# Mutational analysis of a minibinder against a SUKH-3 domain containing protein

The target was a SUKH-3 domain containing protein, or possibly one domain of it.

Target sequence: MTASSASYDRSSATRFPGPVDSALRTAGWEPGRWDIKQAEYWADALRDHTTPAGHRHTVFPAAVEAWAEFGGLTLSAPGPGRQTAPTAVRVDPLTGLHLARTFADLGRALSTQLSPLGAGTDGASHLAIDLEGRVYLVDHTGDWYLGSGLDEALTLLLTGLQPARLTTG

Starting minibinder sequence: MSEIIAVLRFLRATEGKIMPPEERTQSNRFILMTLDTLEYQLALRGKENSPETQELRVELELIQEARRIFDRIVANQ

Predicted starting complex, target first:
Amino acid sequence: MTASSASYDRSSATRFPGPVDSALRTAGWEPGRWDIKQAEYWADALRDHTTPAGHRHTVFPAAVEAWAEFGGLTLSAPGPGRQTAPTAVRVDPLTGLHLARTFADLGRALSTQLSPLGAGTDGASHLAIDLEGRVYLVDHTGDWYLGSGLDEALTLLLTGLQPARLTTG
Amino acid sequence: MSEIIAVLRFLRATEGKIMPPEERTQSNRFILMTLDTLEYQLALRGKENSPETQELRVELELIQEARRIFDRIVANQ
Repeated sequence: MTASSASYDRSSATRFPGPVDSALRTAGWEPGRWDIKQAEYWADALRDHTTPAGHRHTVFPAAVEAWAEFGGLTLSAPGPGRQTAPTAVRVDPLTGLHLARTFADLGRALSTQLSPLGAGTDGASHLAIDLEGRVYLVDHTGDWYLGSGLDEALTLLLTGLQPARLTTG
Repeated sequence: MSEIIAVLRFLRATEGKIMPPEERTQSNRFILMTLDTLEYQLALRGKENSPETQELRVELELIQEARRIFDRIVANQ
């Protein structure tokens, strides 16, 4: 029974597997992290950007919340990965500032809206979050579903689990 | 430079070809993301190093040609 408020400070140890929790804390995350001013800056930057072809980003609460808690962190896998070699990721919506059309196209295919979330540090993959907090990855091999929320997505990425390929279209 | 040439070759080779719908959809999304990324990287190089050079102008023209082919492919689906 974890509904008790008495375990708030301690329940963070069960939120992520131990190695993932350690990697997050090494990168600067801690339970209760909430940089709302940085998240609001990113929201403004995204709203103010228009691609040369006129595409604009969407911004919504699930994205702002993800940025406020995890934004600005560069996360490295604690080990070699269970199913795939993990890639270090940066949570920073500006890494996808130029991808408003790409995310609008994927959002239409998924019947949702997408905001940028971050990228792999090698620059080869991009992360997005939807209206309900679901997390996706786009790279040269396809579109991928990473989880129903950032906790699941970060755990998958940092432990090297195989994501589900999306068949959109 | 070599990445945009590879994209152009792919687009020219596949325009008008029959592809399975899922393969076409995935190819289109990857190409779109790649072209957006190359254009953005080009803009950053223009700001960082100097006003326009001959190489930057040529690369932009190649990106614009690739976009024209891509748009034709999408429109004909």

All structures described here were computer models of the target–binder complex, and all binding outcomes were predictions rather than measurements.

## 1. R29Y

R29Y, in the binder's second helix, was predicted to strengthen binding greatly. Arg29 had formed salt bridges with target Asp105 and Asp143 and a hydrogen bond with target Thr168. Tyr29 gave these up, lying against Asp105, Leu106 and Asp143 and making a backbone hydrogen bond with Asp143. Binder Thr25 and Ser27 also gained backbone hydrogen bonds, to target Thr168 and Asp143 respectively. The improved fit of this whole stretch may have outweighed the lost charge pairs. This variant became the parent sequence.

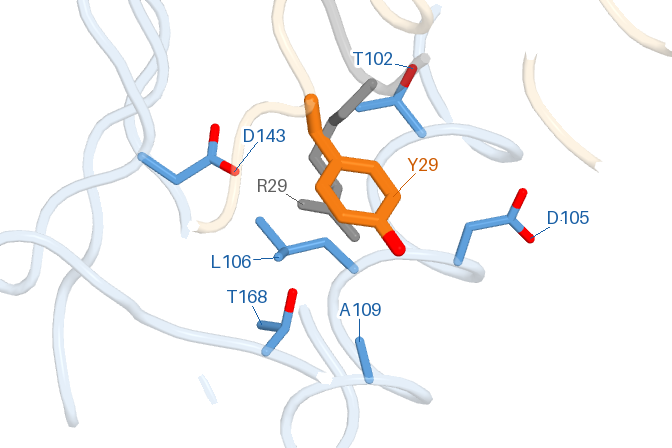
R29Y is shown with the old side chain in gray, the new one in orange, and target residues including Asp105, Leu106 and Asp143 in blue. Dashes in these pictures mark polar contacts in a single prediction; the text goes by what most predictions agree on, which may be fewer bonds.

## 2. R9E, L56K and E61A

The combination of R9E in the first helix with L56K and E61A in the third was predicted to be advantageous. None of these positions touched the target consistently, before or after, so the contacts did not explain the gain and no single mutation could be credited. All three were carried forward in the parent sequence.

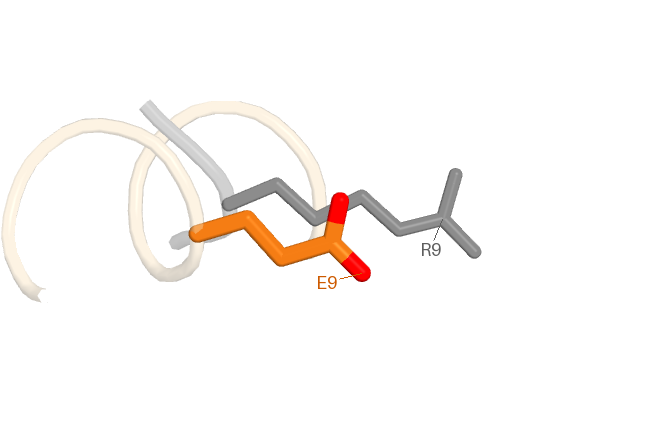
R9E is shown with no target residue near enough to be drawn.

## 3. F30Y

F30Y, in the second helix, was predicted to be neutral. Binder Phe30 rested against Asp139 and His140 of the target, and tyrosine did the same. The ring apparently supplied the contact, while the added hydroxyl found no partner. Phe30 was retained.

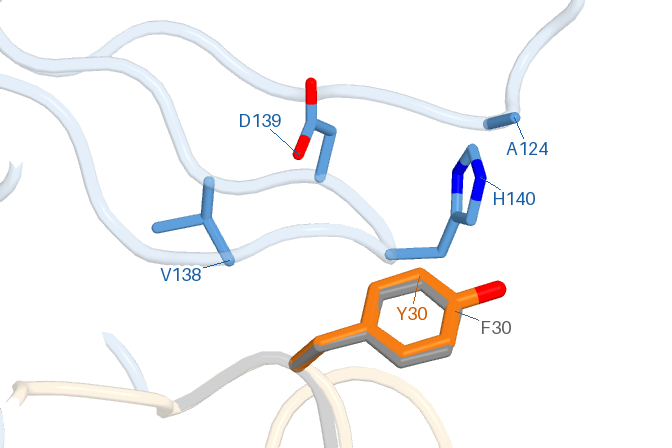
F30Y is shown beside target Ala124, Val138, Asp139 and His140.

## 4. E39Y

The E39Y variant, altered farther along the same helix, was expected to be a weaker binder. Glu39 had touched Pro52 in a target loop, and Tyr39 reached both Pro52 and Ala53. The wider contact did not account for the setback, although losing a negative charge on the face presented to target Arg101 may have contributed. The parent sequence kept Glu39.

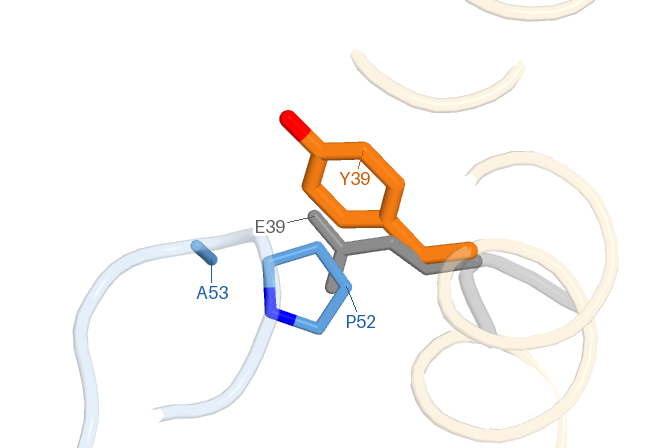
E39Y is shown next to target Pro52 and Ala53.

## 5. T25S

T25S, early in the second helix, was predicted to be tolerated, without any gain. Threonine and serine made the same main-chain hydrogen bond to the backbone of target Thr168, which probably explained why the methyl group was dispensable. The mutation was not adopted.

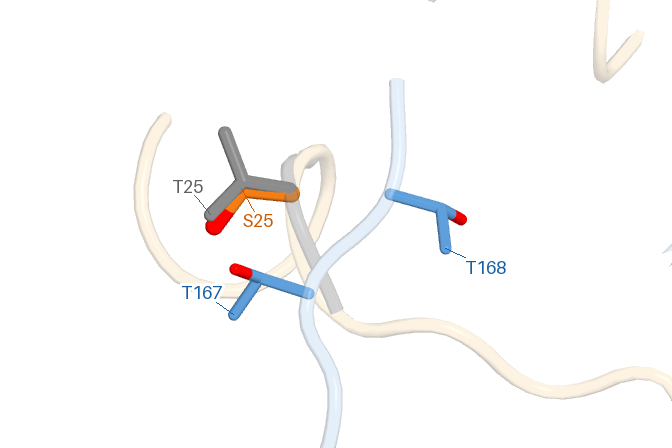
T25S is shown near target Thr167 and Thr168.

## 6. T25K, F30L and Y40N

Together, T25K, F30L and Y40N were predicted to be severely damaging. In the parent sequence, these second-helix positions had met target Thr168, Asp139 and His140, and His98, respectively. The variant could not be placed reliably on the target, so its contacts were unknown. Removing aromatic rings from separate parts of the binding helix was a plausible cause, but the effects could not be separated. The variant was discarded.

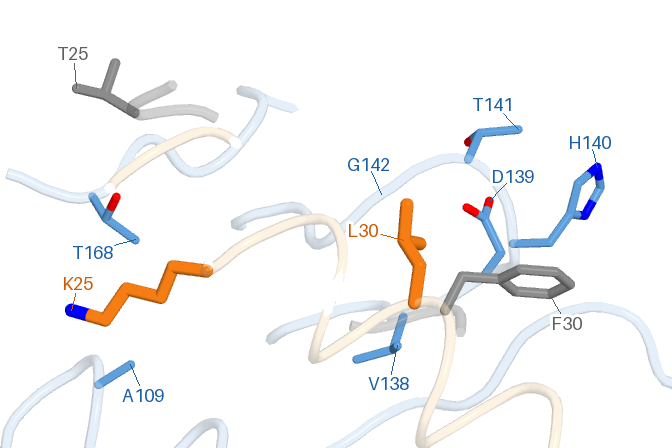
F30L and T25K are shown with target residues including Asp139, His140 and Thr168.

## 7. T25K, Y29M and M33N

A variant carrying T25K, Y29M and M33N was expected to be a far weaker binder, and its modeled position was uncertain. Besides altering position 25, it replaced binder Tyr29, which had lain beside target Asp143, and binder Met33, which had nestled against target Leu99, His126 and Val138. A short, polar asparagine would probably cover that largely nonpolar patch poorly, though the other mutations could also have been responsible. None was kept.

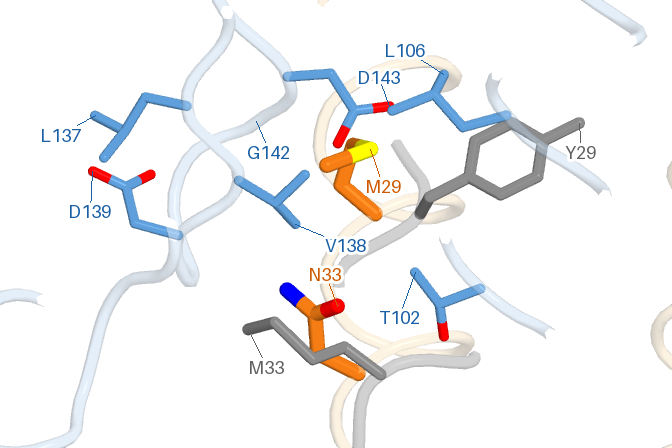
Y29M and M33N are shown, with the variant superimposed on the parent's pose, near target residues including Thr102, Val138 and Asp143.

## 8. Y29D

Y29D was predicted to weaken binding sharply. Where tyrosine had spanned target Asp105, Leu106 and Asp143, aspartate touched only Asp143 and brought a negative charge close to it. The binder shifted, and its Thr25 and Ser27 lost hydrogen bonds to the target. Repulsion between the carboxylates was the likely cause, and Tyr29 stayed.

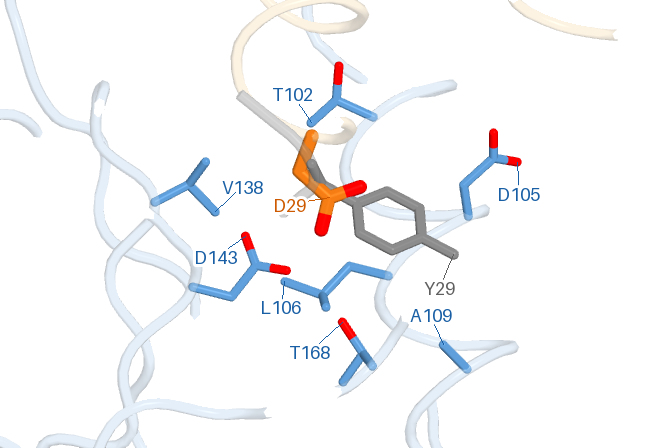
Y29D is shown among target residues including Asp105, Leu106 and Asp143.

## 9. F30L

On its own, F30L was predicted to be highly deleterious. Leucine still touched target His140 but lost the contact that phenylalanine had made with Asp139. Backbone hydrogen bonds from binder Thr25 and Ser27 to target Thr168 and Leu166 also disappeared. Leucine seemed unable to reproduce the ring's fit against this loop and had no polar group with which to compensate. This rejected mutation could have accounted for much of the loss in variant 6.

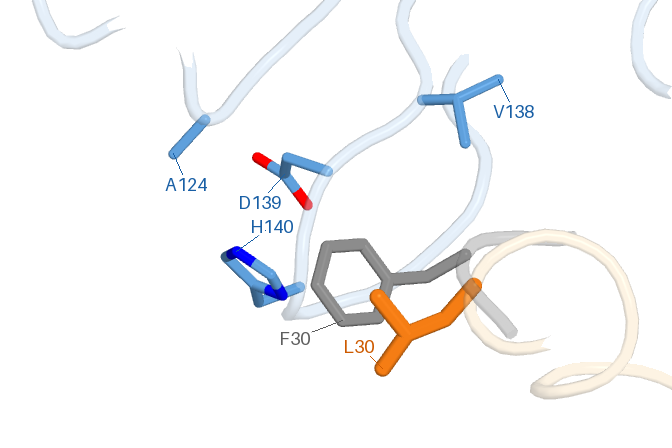
F30L is shown beside target Ala124, Val138, Asp139 and His140.

## 10. M33Q, T37Y and E39L

Introducing M33Q, T37Y and E39L into the second helix was predicted to weaken binding drastically. No dependable binding orientation emerged. Previously, binder Met33 had covered the target's Leu99 and Val138 patch, Thr37 had hydrogen bonded to target His98, and Glu39 had touched target Pro52. Added polarity at 33, added bulk at 37 or lost charge at 39 could each have mattered. The parent sequence remained unchanged.

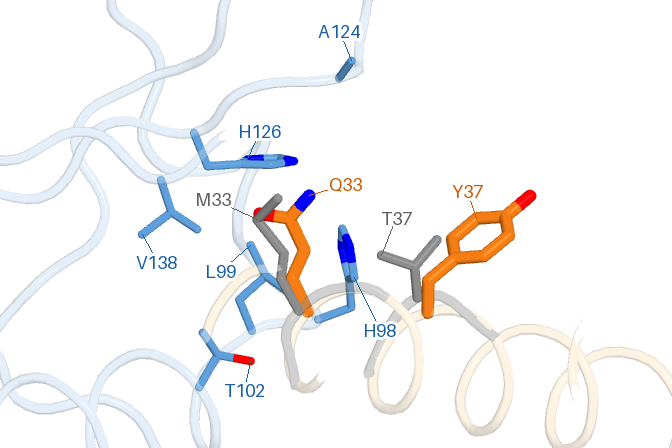
M33Q and T37Y are shown with target residues including His98, Leu99 and Val138.

## 11. L32F

L32F, midway along the second helix, was predicted to be very damaging. Leu32 had fitted against Arg101, Thr102 and Asp105 on a target helix. Phenylalanine preserved the contacts with Thr102 and Asp105, including a backbone hydrogen bond to Thr102, but lost Arg101. The larger, rigid ring may have matched this surface less well, and leucine was retained.

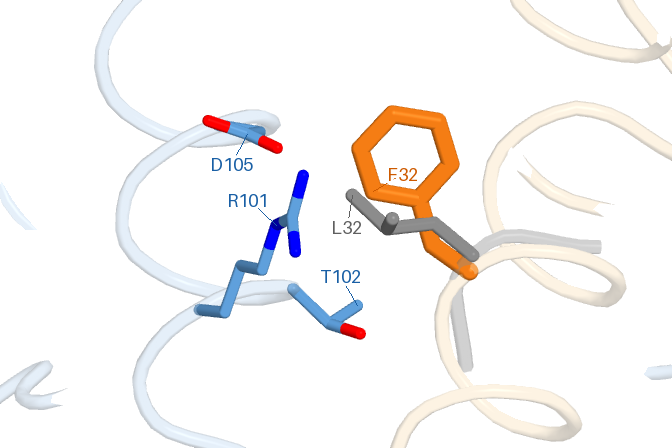
L32F is shown against target Arg101, Thr102 and Asp105.

## 12. F30T

For F30T, the predicted effect on binding was neutral. Threonine stayed against target His140 and replaced the ring's contact with Asp139 by hydrogen bonds to the backbone of target Asp139 and Gly142. Binder Met33 gained contact with Asp139, while binder residues 25 to 27 lost interactions. The new hydrogen bonds, which a leucine side chain could not form, probably offset the missing ring. With no net gain, Phe30 stayed.

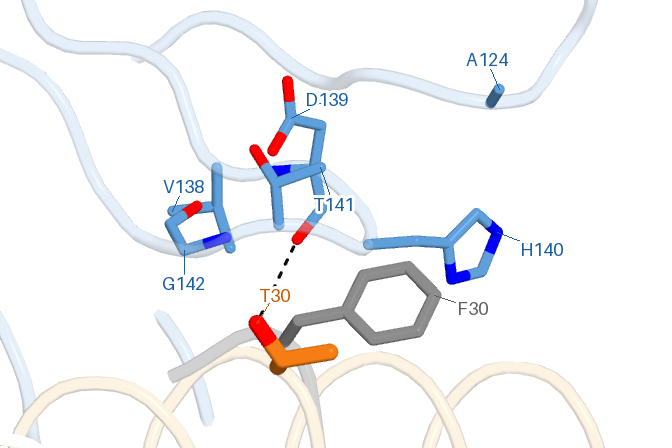
F30T is shown with target residues including Asp139, His140 and Gly142.

## 13. Y29K

The Y29K variant was expected to be neither a stronger nor a weaker binder. Lysine gave up tyrosine's contacts with target Asp105 and Leu106, but touched Gly142 and formed a salt bridge with Asp143. The binder moved, bringing its Met33 against target Asp139 and His140 while its residues 25 to 27 lost contacts. Since arginine had fared much worse than tyrosine, positive charge alone did not explain the result, and side-chain shape probably mattered too. Lysine was not carried forward.

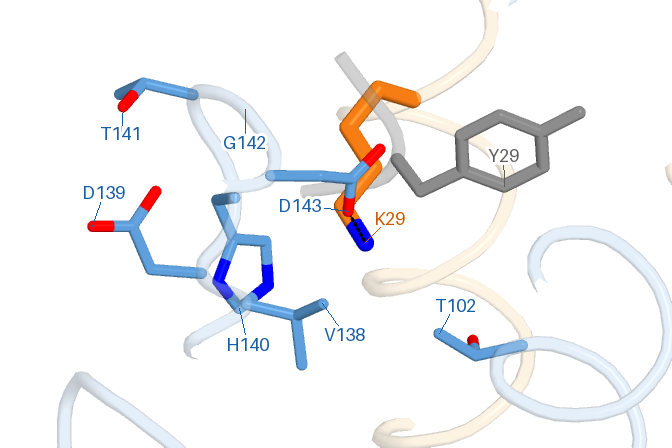
Y29K is shown near target residues including Thr102, Gly142 and Asp143.

## 14. R67H

R67H, in the third helix, was predicted to be strongly beneficial. Binder Arg67 had pressed against target Arg101, placing like charges together, whereas the shorter, mostly uncharged histidine made no persistent target contact. The binder settled differently: its Asn28 hydrogen bonded to target Asp105 and its Tyr29 reached target Thr102 and Gly142, although residues 25 to 27 lost interactions. Relief of repulsion was the most plausible explanation. This variant became the parent sequence.

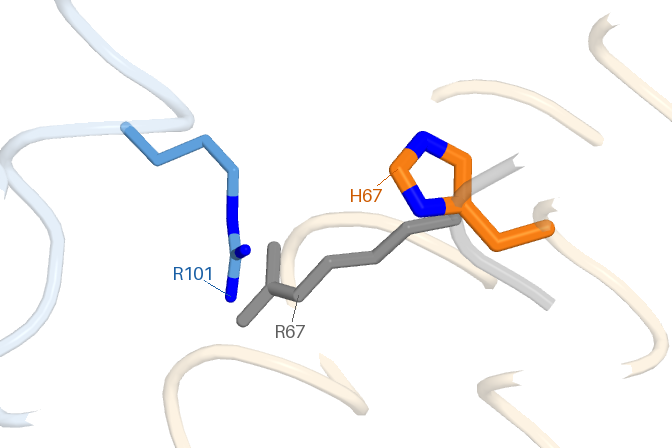
R67H is shown with target Arg101.

## 15. Q26S

Q26S was predicted to leave binding essentially unchanged. In the new parent sequence, Gln26 of the second helix only grazed target His140 and Thr141, and serine rested against Thr141. This peripheral position apparently contributed little with either side chain, and glutamine was kept.

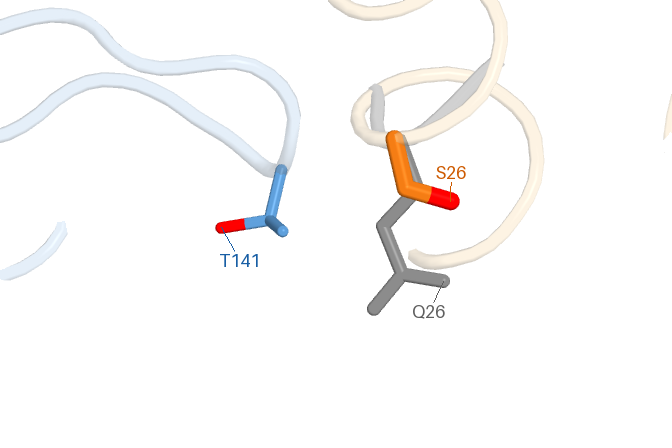
Q26S is shown beside target Thr141.

## 16. Y29N

Y29N was predicted to be tolerated but not advantageous. Tyrosine now lay against target Thr102, Val138, Gly142 and Asp143. Asparagine lost that broad contact, but likewise hydrogen bonded to Asp143 and added bonds to the backbone of target Asp139 and Gly142. These probably compensated for the ring. Aspartate, tested in an earlier parent sequence, had a similar size but carried a negative charge and no side-chain hydrogen bond donor. Tyr29 was retained.

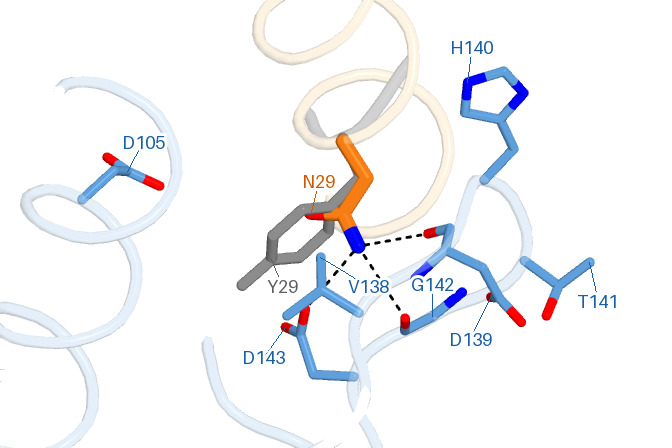
Y29N is shown with target residues including Asp139, Gly142 and Asp143.

## The final design

Variant 14 was the best overall. It carried R9E, R29Y, L56K, E61A and R67H, had a confidently modeled interface, and was expected to be a much stronger binder than the starting design.

Final sequence: MSEIIAVLEFLRATEGKIMPPEERTQSNYFILMTLDTLEYQLALRGKENSPETQEKRVELALIQEAHRIFDRIVANQ

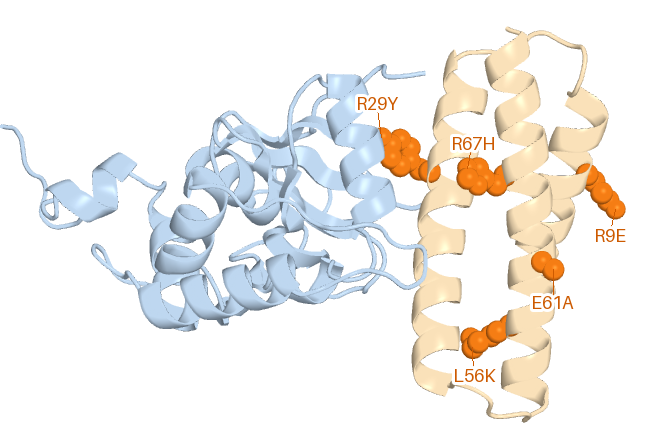
The whole final complex is shown with the target in pale blue, the binder in pale orange, and side chains that differ from the start as orange spheres.

## What the predictions favored

The binder's second helix carried the interface. At position 29, the predictions favored a side chain able to pair with target Asp143 and fit the surface around it: tyrosine served well, lysine and asparagine were comparable, and arginine and aspartate were much poorer. Position 30, beside the target's His140 loop, accepted an aromatic ring or a threonine that bonded to the loop's backbone, but not leucine. Position 32 preferred leucine to phenylalanine. Binder Met33 covered target Leu99 and Val138, suggesting a need for a nonpolar side chain, although it was never mutated alone.

Target Arg101 appeared to call for acidic partners. In the final model it formed salt bridges with binder Asp36 and Glu39, with Asp36 also hydrogen bonding to target Thr102 and neighboring binder Tyr40 resting on target His98. At position 39, glutamate was favored over tyrosine. Above all, the predictions favored avoiding like charges across the interface, whether an acid at binder position 29 beside target Asp143 or an arginine at position 67 beside target Arg101.